User: How can a helical binder cover a surface where greasy side chains lie among charged ones? The target is a bacterial cytoplasmic protein.

Target sequence: MASVSQSASLANIAAYLKHTHACDEQTALKEAREVMHNLVSMRQKGFITGWYFDEQGHLELLPSDAILKRILLDDD

Starting binder: SDEEERERIKRRLRIYTKSVRDKLSDKDKKEFDKIIDEFGDELFDKLKSGKIKDPDKYMVIAAVALRAEPKPSIETLKRVIAKVEKLLQ

Backbone model:
Amino acid sequence: MASVSQSASLANIAAYLKHTHACDEQTALKEAREVMHNLVSMRQKGFITGWYFDEQGHLELLPSDAILKRILLDDD
Amino acid sequence: SDEEERERIKRRLRIYTKSVRDKLSDKDKKEFDKIIDEFGDELFDKLKSGKIKDPDKYMVIAAVALRAEPKPSIETLKRVIAKVEKLLQ
């Protein structure tokens, strides 16, 4: 079973863009496709394990353990 | 155009970070927006100079790091961005 439908994610991101009053619907869909592509790429590269929209409509990113260790536990 | 690409980068960065931004006070939201805007400009400039190839990588790393911090704040934002900026060198 696939995790999240690409159409559903695009619609959610586009609605998010329209809510921030940054763009009309056609622009929101174009930029939503770009955001979705980037999120898929970041999941494939292992920077996130996934994403979802919370009950307030915010985009939430699920970090991978490896990235949390590298950035937050950085022993600079 | 370069102006359009710069603005698209900034909009994506705002999308990735908005959930953290919206937890802040109205005063801190304004400062958050300024810092995020400057970070977006930095990423665009690094992209155009050829120093990075994928600005969204750094945006997502920063967004994840912000979400992992126990308390969202301007100080947290500055600390996270400074760590990510080390990766841009």

Advisor: It needs to bury the nonpolar patches without stranding polar groups away from water. Here, binder helices 1 and 3 lie across the target's helices and strands. All structures and outcomes discussed are computed, not measured.

User: If we introduce D22V in helix 1 and D54N in the loop, should we expect improvement?

Advisor: No, expect no meaningful change. V22 still rests against target H58 without aspartate's hydrogen bond, and N54 gives up the salt bridge to target K45. Neither polar link seems essential here.

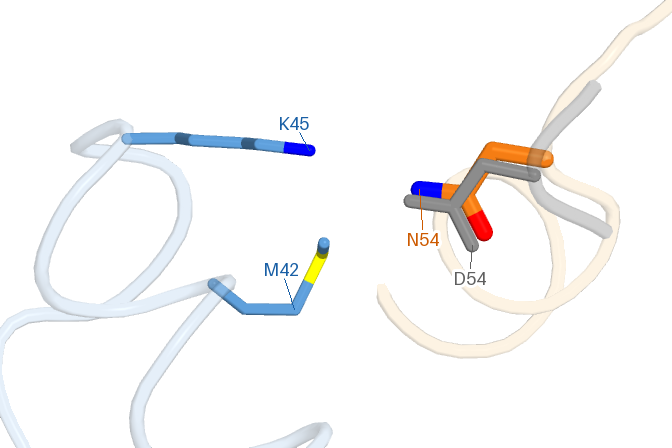
Binder D54N near target M42 and K45, with the old side chain gray, the new one orange and target residues blue. These views use one predicted model apiece and draw its polar contacts as dashes; the discussion ignores those that don't recur across predictions.

User: Is predicted binding impaired by R12K with S19Q, both in helix 1?

Advisor: Yes, impaired. R12 pairs with target E34 and lies against V35, whereas lysine only grazes target N38. Q19 adds a hydrogen bond to target E60, which apparently cannot compensate.

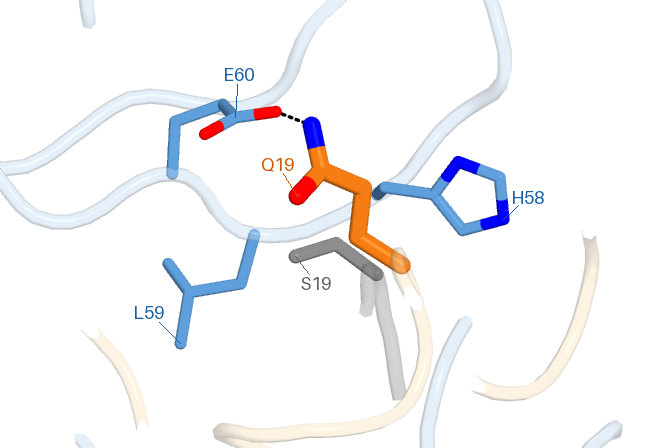
Binder S19Q near target H58, L59 and E60.

User: What is the expected affinity change for I61L with R67Q, in helix 3?

Advisor: None to speak of. Binder position 61 trades target F47 and I71 for I67, another nonpolar partner. Q67 loses the salt bridge to target E60 but still hydrogen-bonds to the strand's backbone.

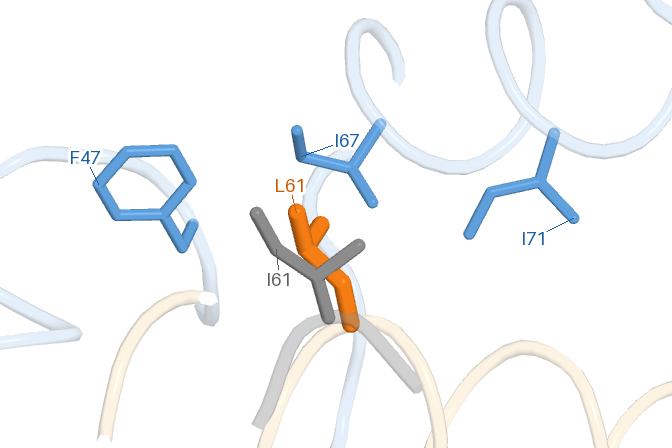
Binder I61L near target F47, I67 and I71.

User: Tell me what D56F with V64W, in helix 3, does to predicted affinity.

Advisor: Lowers it sharply, leaving no reliable bound arrangement. Originally, D56 hydrogen-bonds to target N38 and V64 fits against target L61 and P63. Crowding is plausible, but either ring could be responsible.

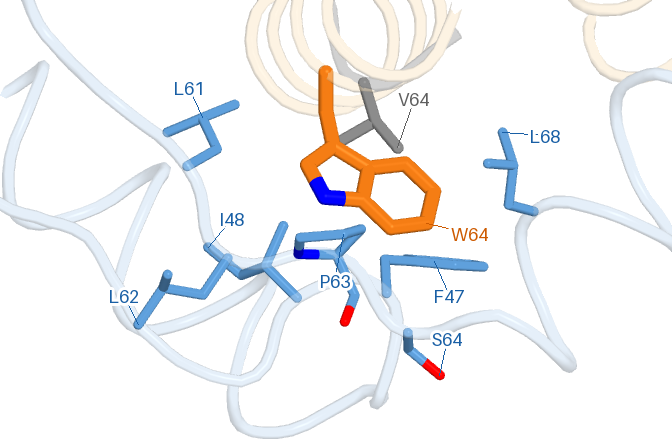
Binder V64W near target F47, I48, L61 and P63.

User: Say we engineer D22Y alone. Predicted gain, loss, or no real change?

Advisor: No real change. Tyrosine lies against target Q56 and H58, again without the hydrogen bond, suggesting a permissive position.

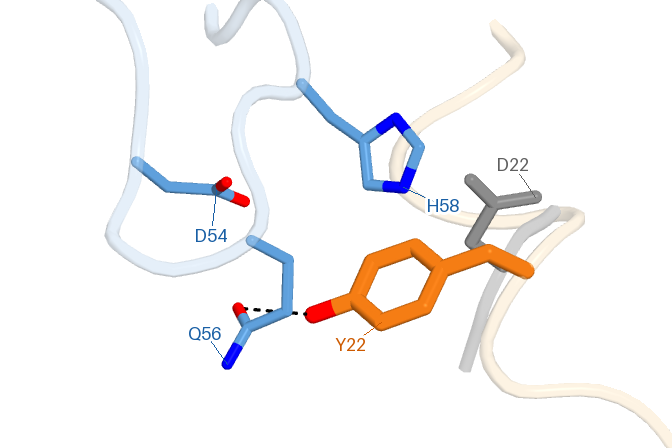
Binder D22Y near target D54, Q56 and H58.

User: With K57W and V64L in helix 3, should we expect improvement?

Advisor: No, expect a decline. W57 keeps lysine's partners, target M42 and F47, and L64 additionally reaches target I48. However, binder Y16 loses target L39, so the added bulk may disturb packing elsewhere.

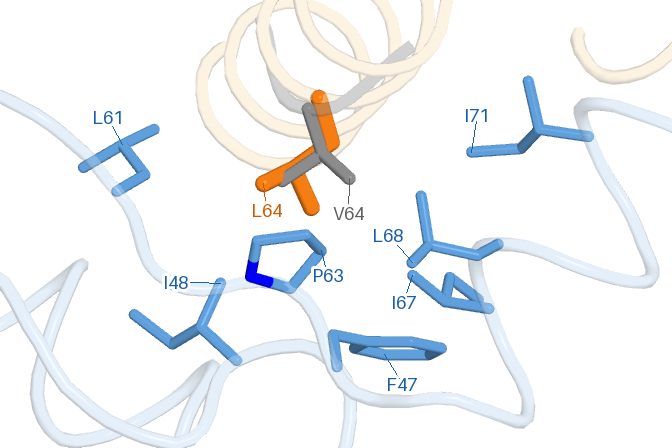
Binder V64L near target I48, L61 and P63.

User: Is predicted binding impaired by I15F in helix 1 with V60Y in helix 3?

Advisor: Yes, severely, and no convincing complex emerges. I15 normally nestles against target L17 and V35, and V60 against target M42. At least one of these spots probably lacks room for a ring.

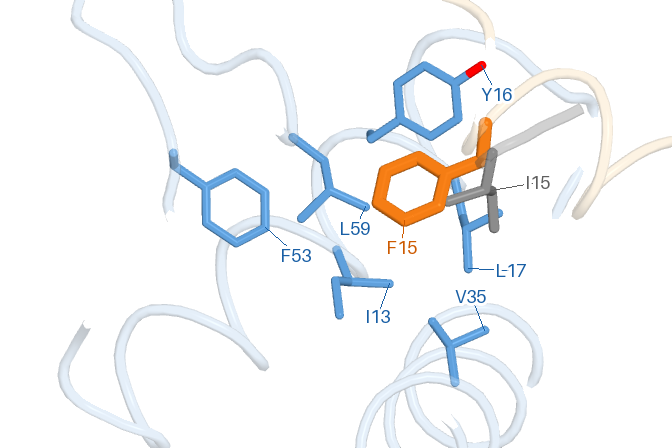
Binder I15F near target L17, V35 and L59.

User: What affinity change is expected for the D56N, R67V variant?

Advisor: Essentially none. Asparagine preserves the hydrogen bond to target N38. Valine forfeits arginine's salt bridge and backbone bond, only skimming target E60 and L61, so those links appear dispensable here.

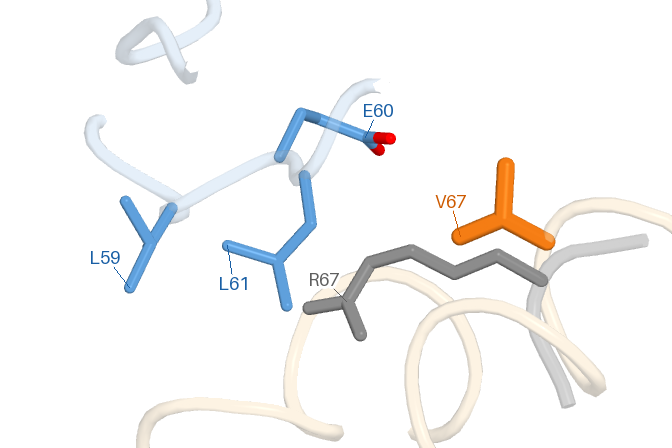
Binder R67V near target L59, E60 and L61.

User: Tell me what K18W in helix 1, with D56Y, does to predicted affinity.

Advisor: Raises it, making this variant the running best. Where lysine touches target T20, tryptophan spreads over target Y16, T20 and H21. Y56 loses the bond to target N38 and hardly reaches it. The broad indole is the likelier contributor, though the pair cannot prove that.

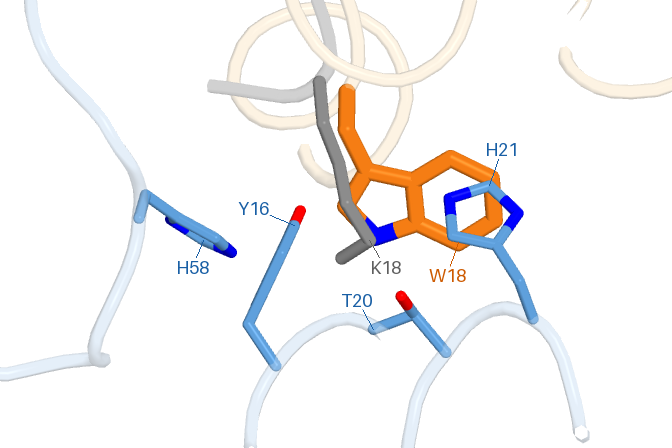
Binder K18W near target Y16, T20 and H21.

User: Say we add A63D in helix 3 to that variant. Predicted gain, loss, or no real change?

Advisor: Loss. Alanine just brushes target L61, while aspartate presses a charge against it, probably paying to shed water. Binder D54 also loses its salt bridge to target K45.

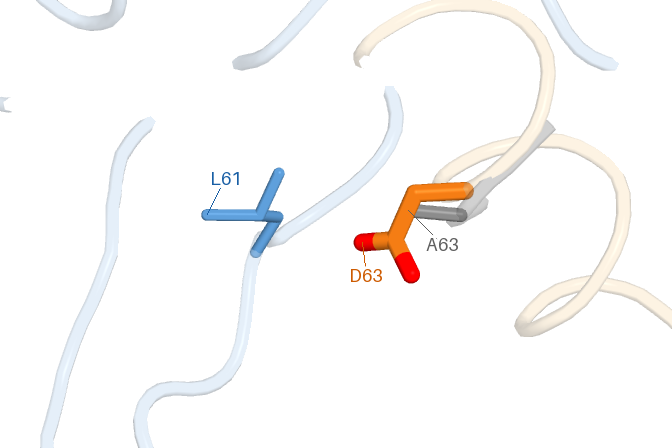
Binder A63D beside target L61.

User: If we introduce Y16V in helix 1 and A65V in helix 3, should we expect improvement?

Advisor: No, expect weaker binding. Binder Y16 contacts target V35, L39 and L59 and hydrogen-bonds to N38, while valine holds none of them. Position 65 keeps target I71, so the missing ring is the likelier cause.

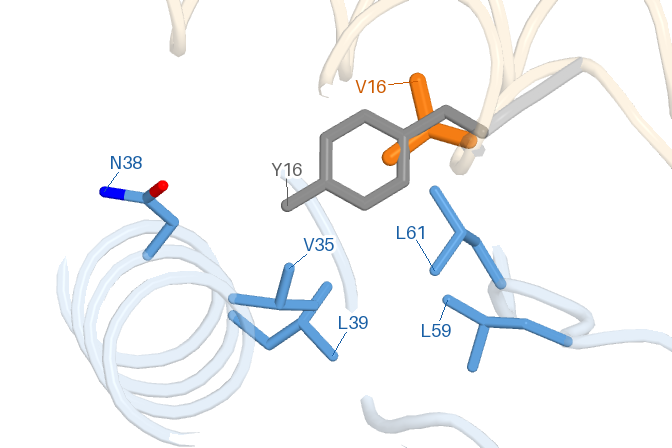
Binder Y16V near target V35, N38, L39 and L59.

User: Is predicted binding impaired by D54V with A65S?

Advisor: Yes. Valine abandons target K45, and serine loses alanine's contact with target I71. Since D54N drops the same salt bridge harmlessly, the cause may be polarity at 65 or valine suiting the loop poorly.

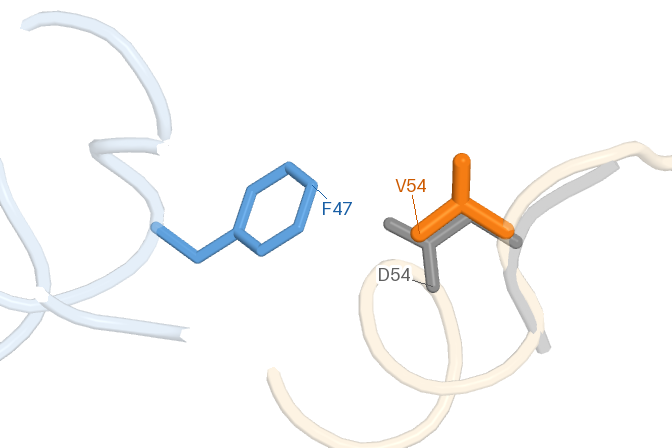
Binder D54V near target F47, with the old binder laid onto the new pose.

User: What is the expected affinity change for R12L with K57L?

Advisor: An increase, and both carry forward into the running best. L12 surrenders salt bridges to target E31 and E34 but stays against E34 and V35. L57 keeps target F47 and swaps M42 for I71. The binder shifts, bringing its Y16 onto target M42. Leucines may suit these greasy surfaces better than charged side chains, though their contributions are inseparable.

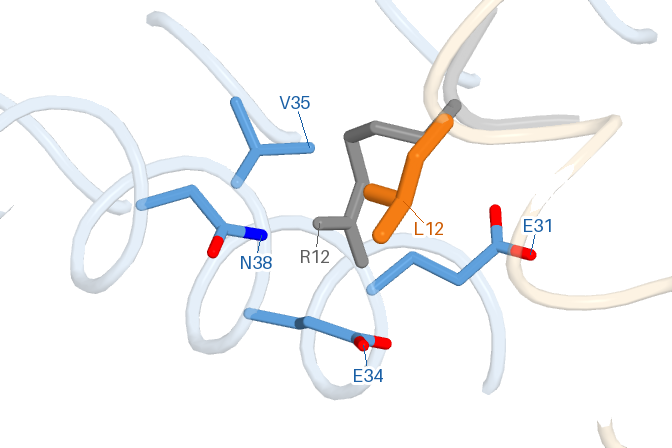
Binder R12L near target E31, E34, V35 and N38.

User: Tell me what Y16Q with D22I does to predicted affinity.

Advisor: Lowers it greatly. Of tyrosine's broad contact with target V35, N38, L39, M42, L59 and L61, glutamine retains only L61. I22 still touches target H58, without a hydrogen bond. Given the earlier tolerance at 22, losing tyrosine probably dominates.

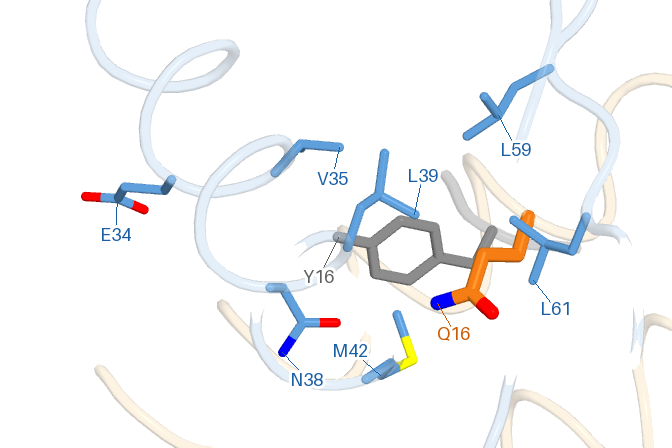
Binder Y16Q near target V35, N38, L39, M42, L59 and L61.

User: Say we engineer W18A alone. Predicted gain, loss, or no real change?

Advisor: A large loss. Tryptophan's contact with target T20 disappears, and alanine touches target H58 instead. Binder Y16 and L57 also lose contacts, suggesting that the indole helps seat the whole binder.

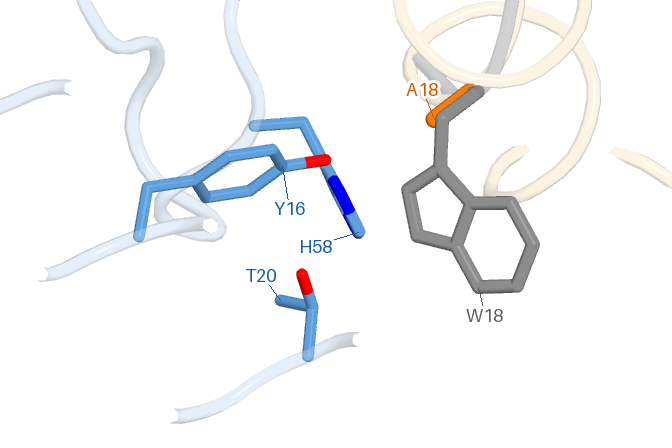
Binder W18A near target Y16, T20 and H58.

User: If we introduce L87V in helix 4, should we expect improvement?

Advisor: No, expect little difference. Leucine leans on target R70 and I71, while the shorter valine merely grazes R70 and D74. That contact seems peripheral.

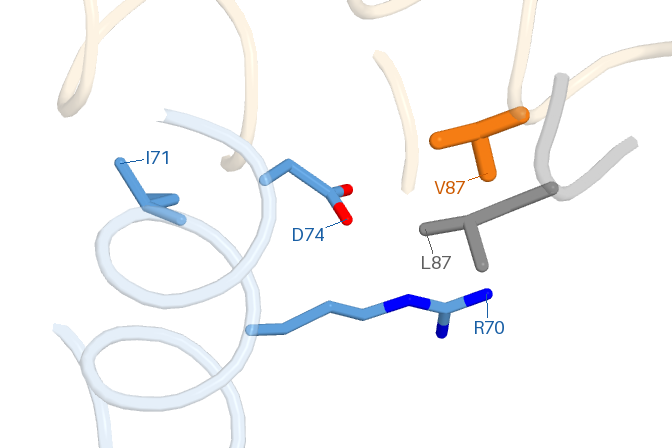
Binder L87V near target R70, I71 and D74.

User: Is predicted binding impaired by E85I, also in helix 4?

Advisor: Not at all; it is enhanced, and this becomes the running best. Neither side chain steadily touches the target, so direct contacts do not explain it. Binder D54 regains target K45, but L87V does that too without benefit.

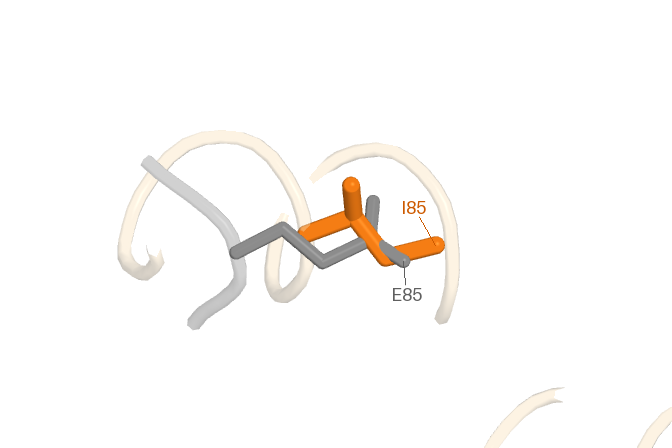
Binder E85I, with no target residue close enough to draw.

User: What affinity change is expected for V60I with R67Q?

Advisor: A decrease. I60 keeps target M42 but loses I48. Q67 retains the backbone bond to target L61 but loses the E60 salt bridge. R67Q is tolerated in an earlier variant, which casts suspicion on the larger I60, although the background differs.

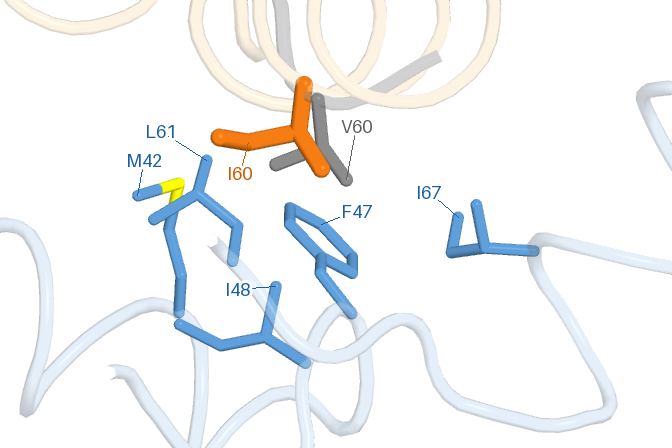
Binder V60I near target M42, F47 and I48.

User: Which design is best overall?

Advisor: The one combining R12L, K18W, D56Y, K57L and E85I, predicted to bind far better than the start, with a confidently modelled interface.

Final sequence: SDEEERERIKRLLRIYTWSVRDKLSDKDKKEFDKIIDEFGDELFDKLKSGKIKDPYLYMVIAAVALRAEPKPSIETLKRVIAKVIKLLQ

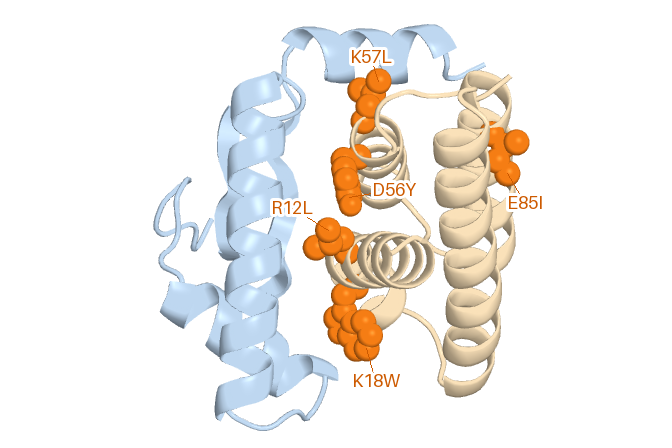
The final complex, with the target pale blue, the binder pale orange and side chains that differ from the start as orange spheres.

User: What does this target want from a binder?

Advisor: The predictions favor aromatic anchors on helix 1: binder Y16 against target L39, M42, L59 and L61, with a hydrogen bond to N38, and binder W18 over target T20 and H21. Around them, they favor modest aliphatic side chains: binder L12 by target V35, I15 by L17, L57 by F47, V60 by M42 and I48, and V64 by P63. Evidence for those comes from paired substitutions.

Binder Y56 is accommodated beside target N38 and M42, and I85 helps for unclear reasons. Polar links from binder positions 22, 54 and 67 can be lost in some backgrounds. The predictions argue against shrinking either anchor, placing aspartate at 63 against target L61, and, less certainly, enlarging binder positions 15, 60 or 64.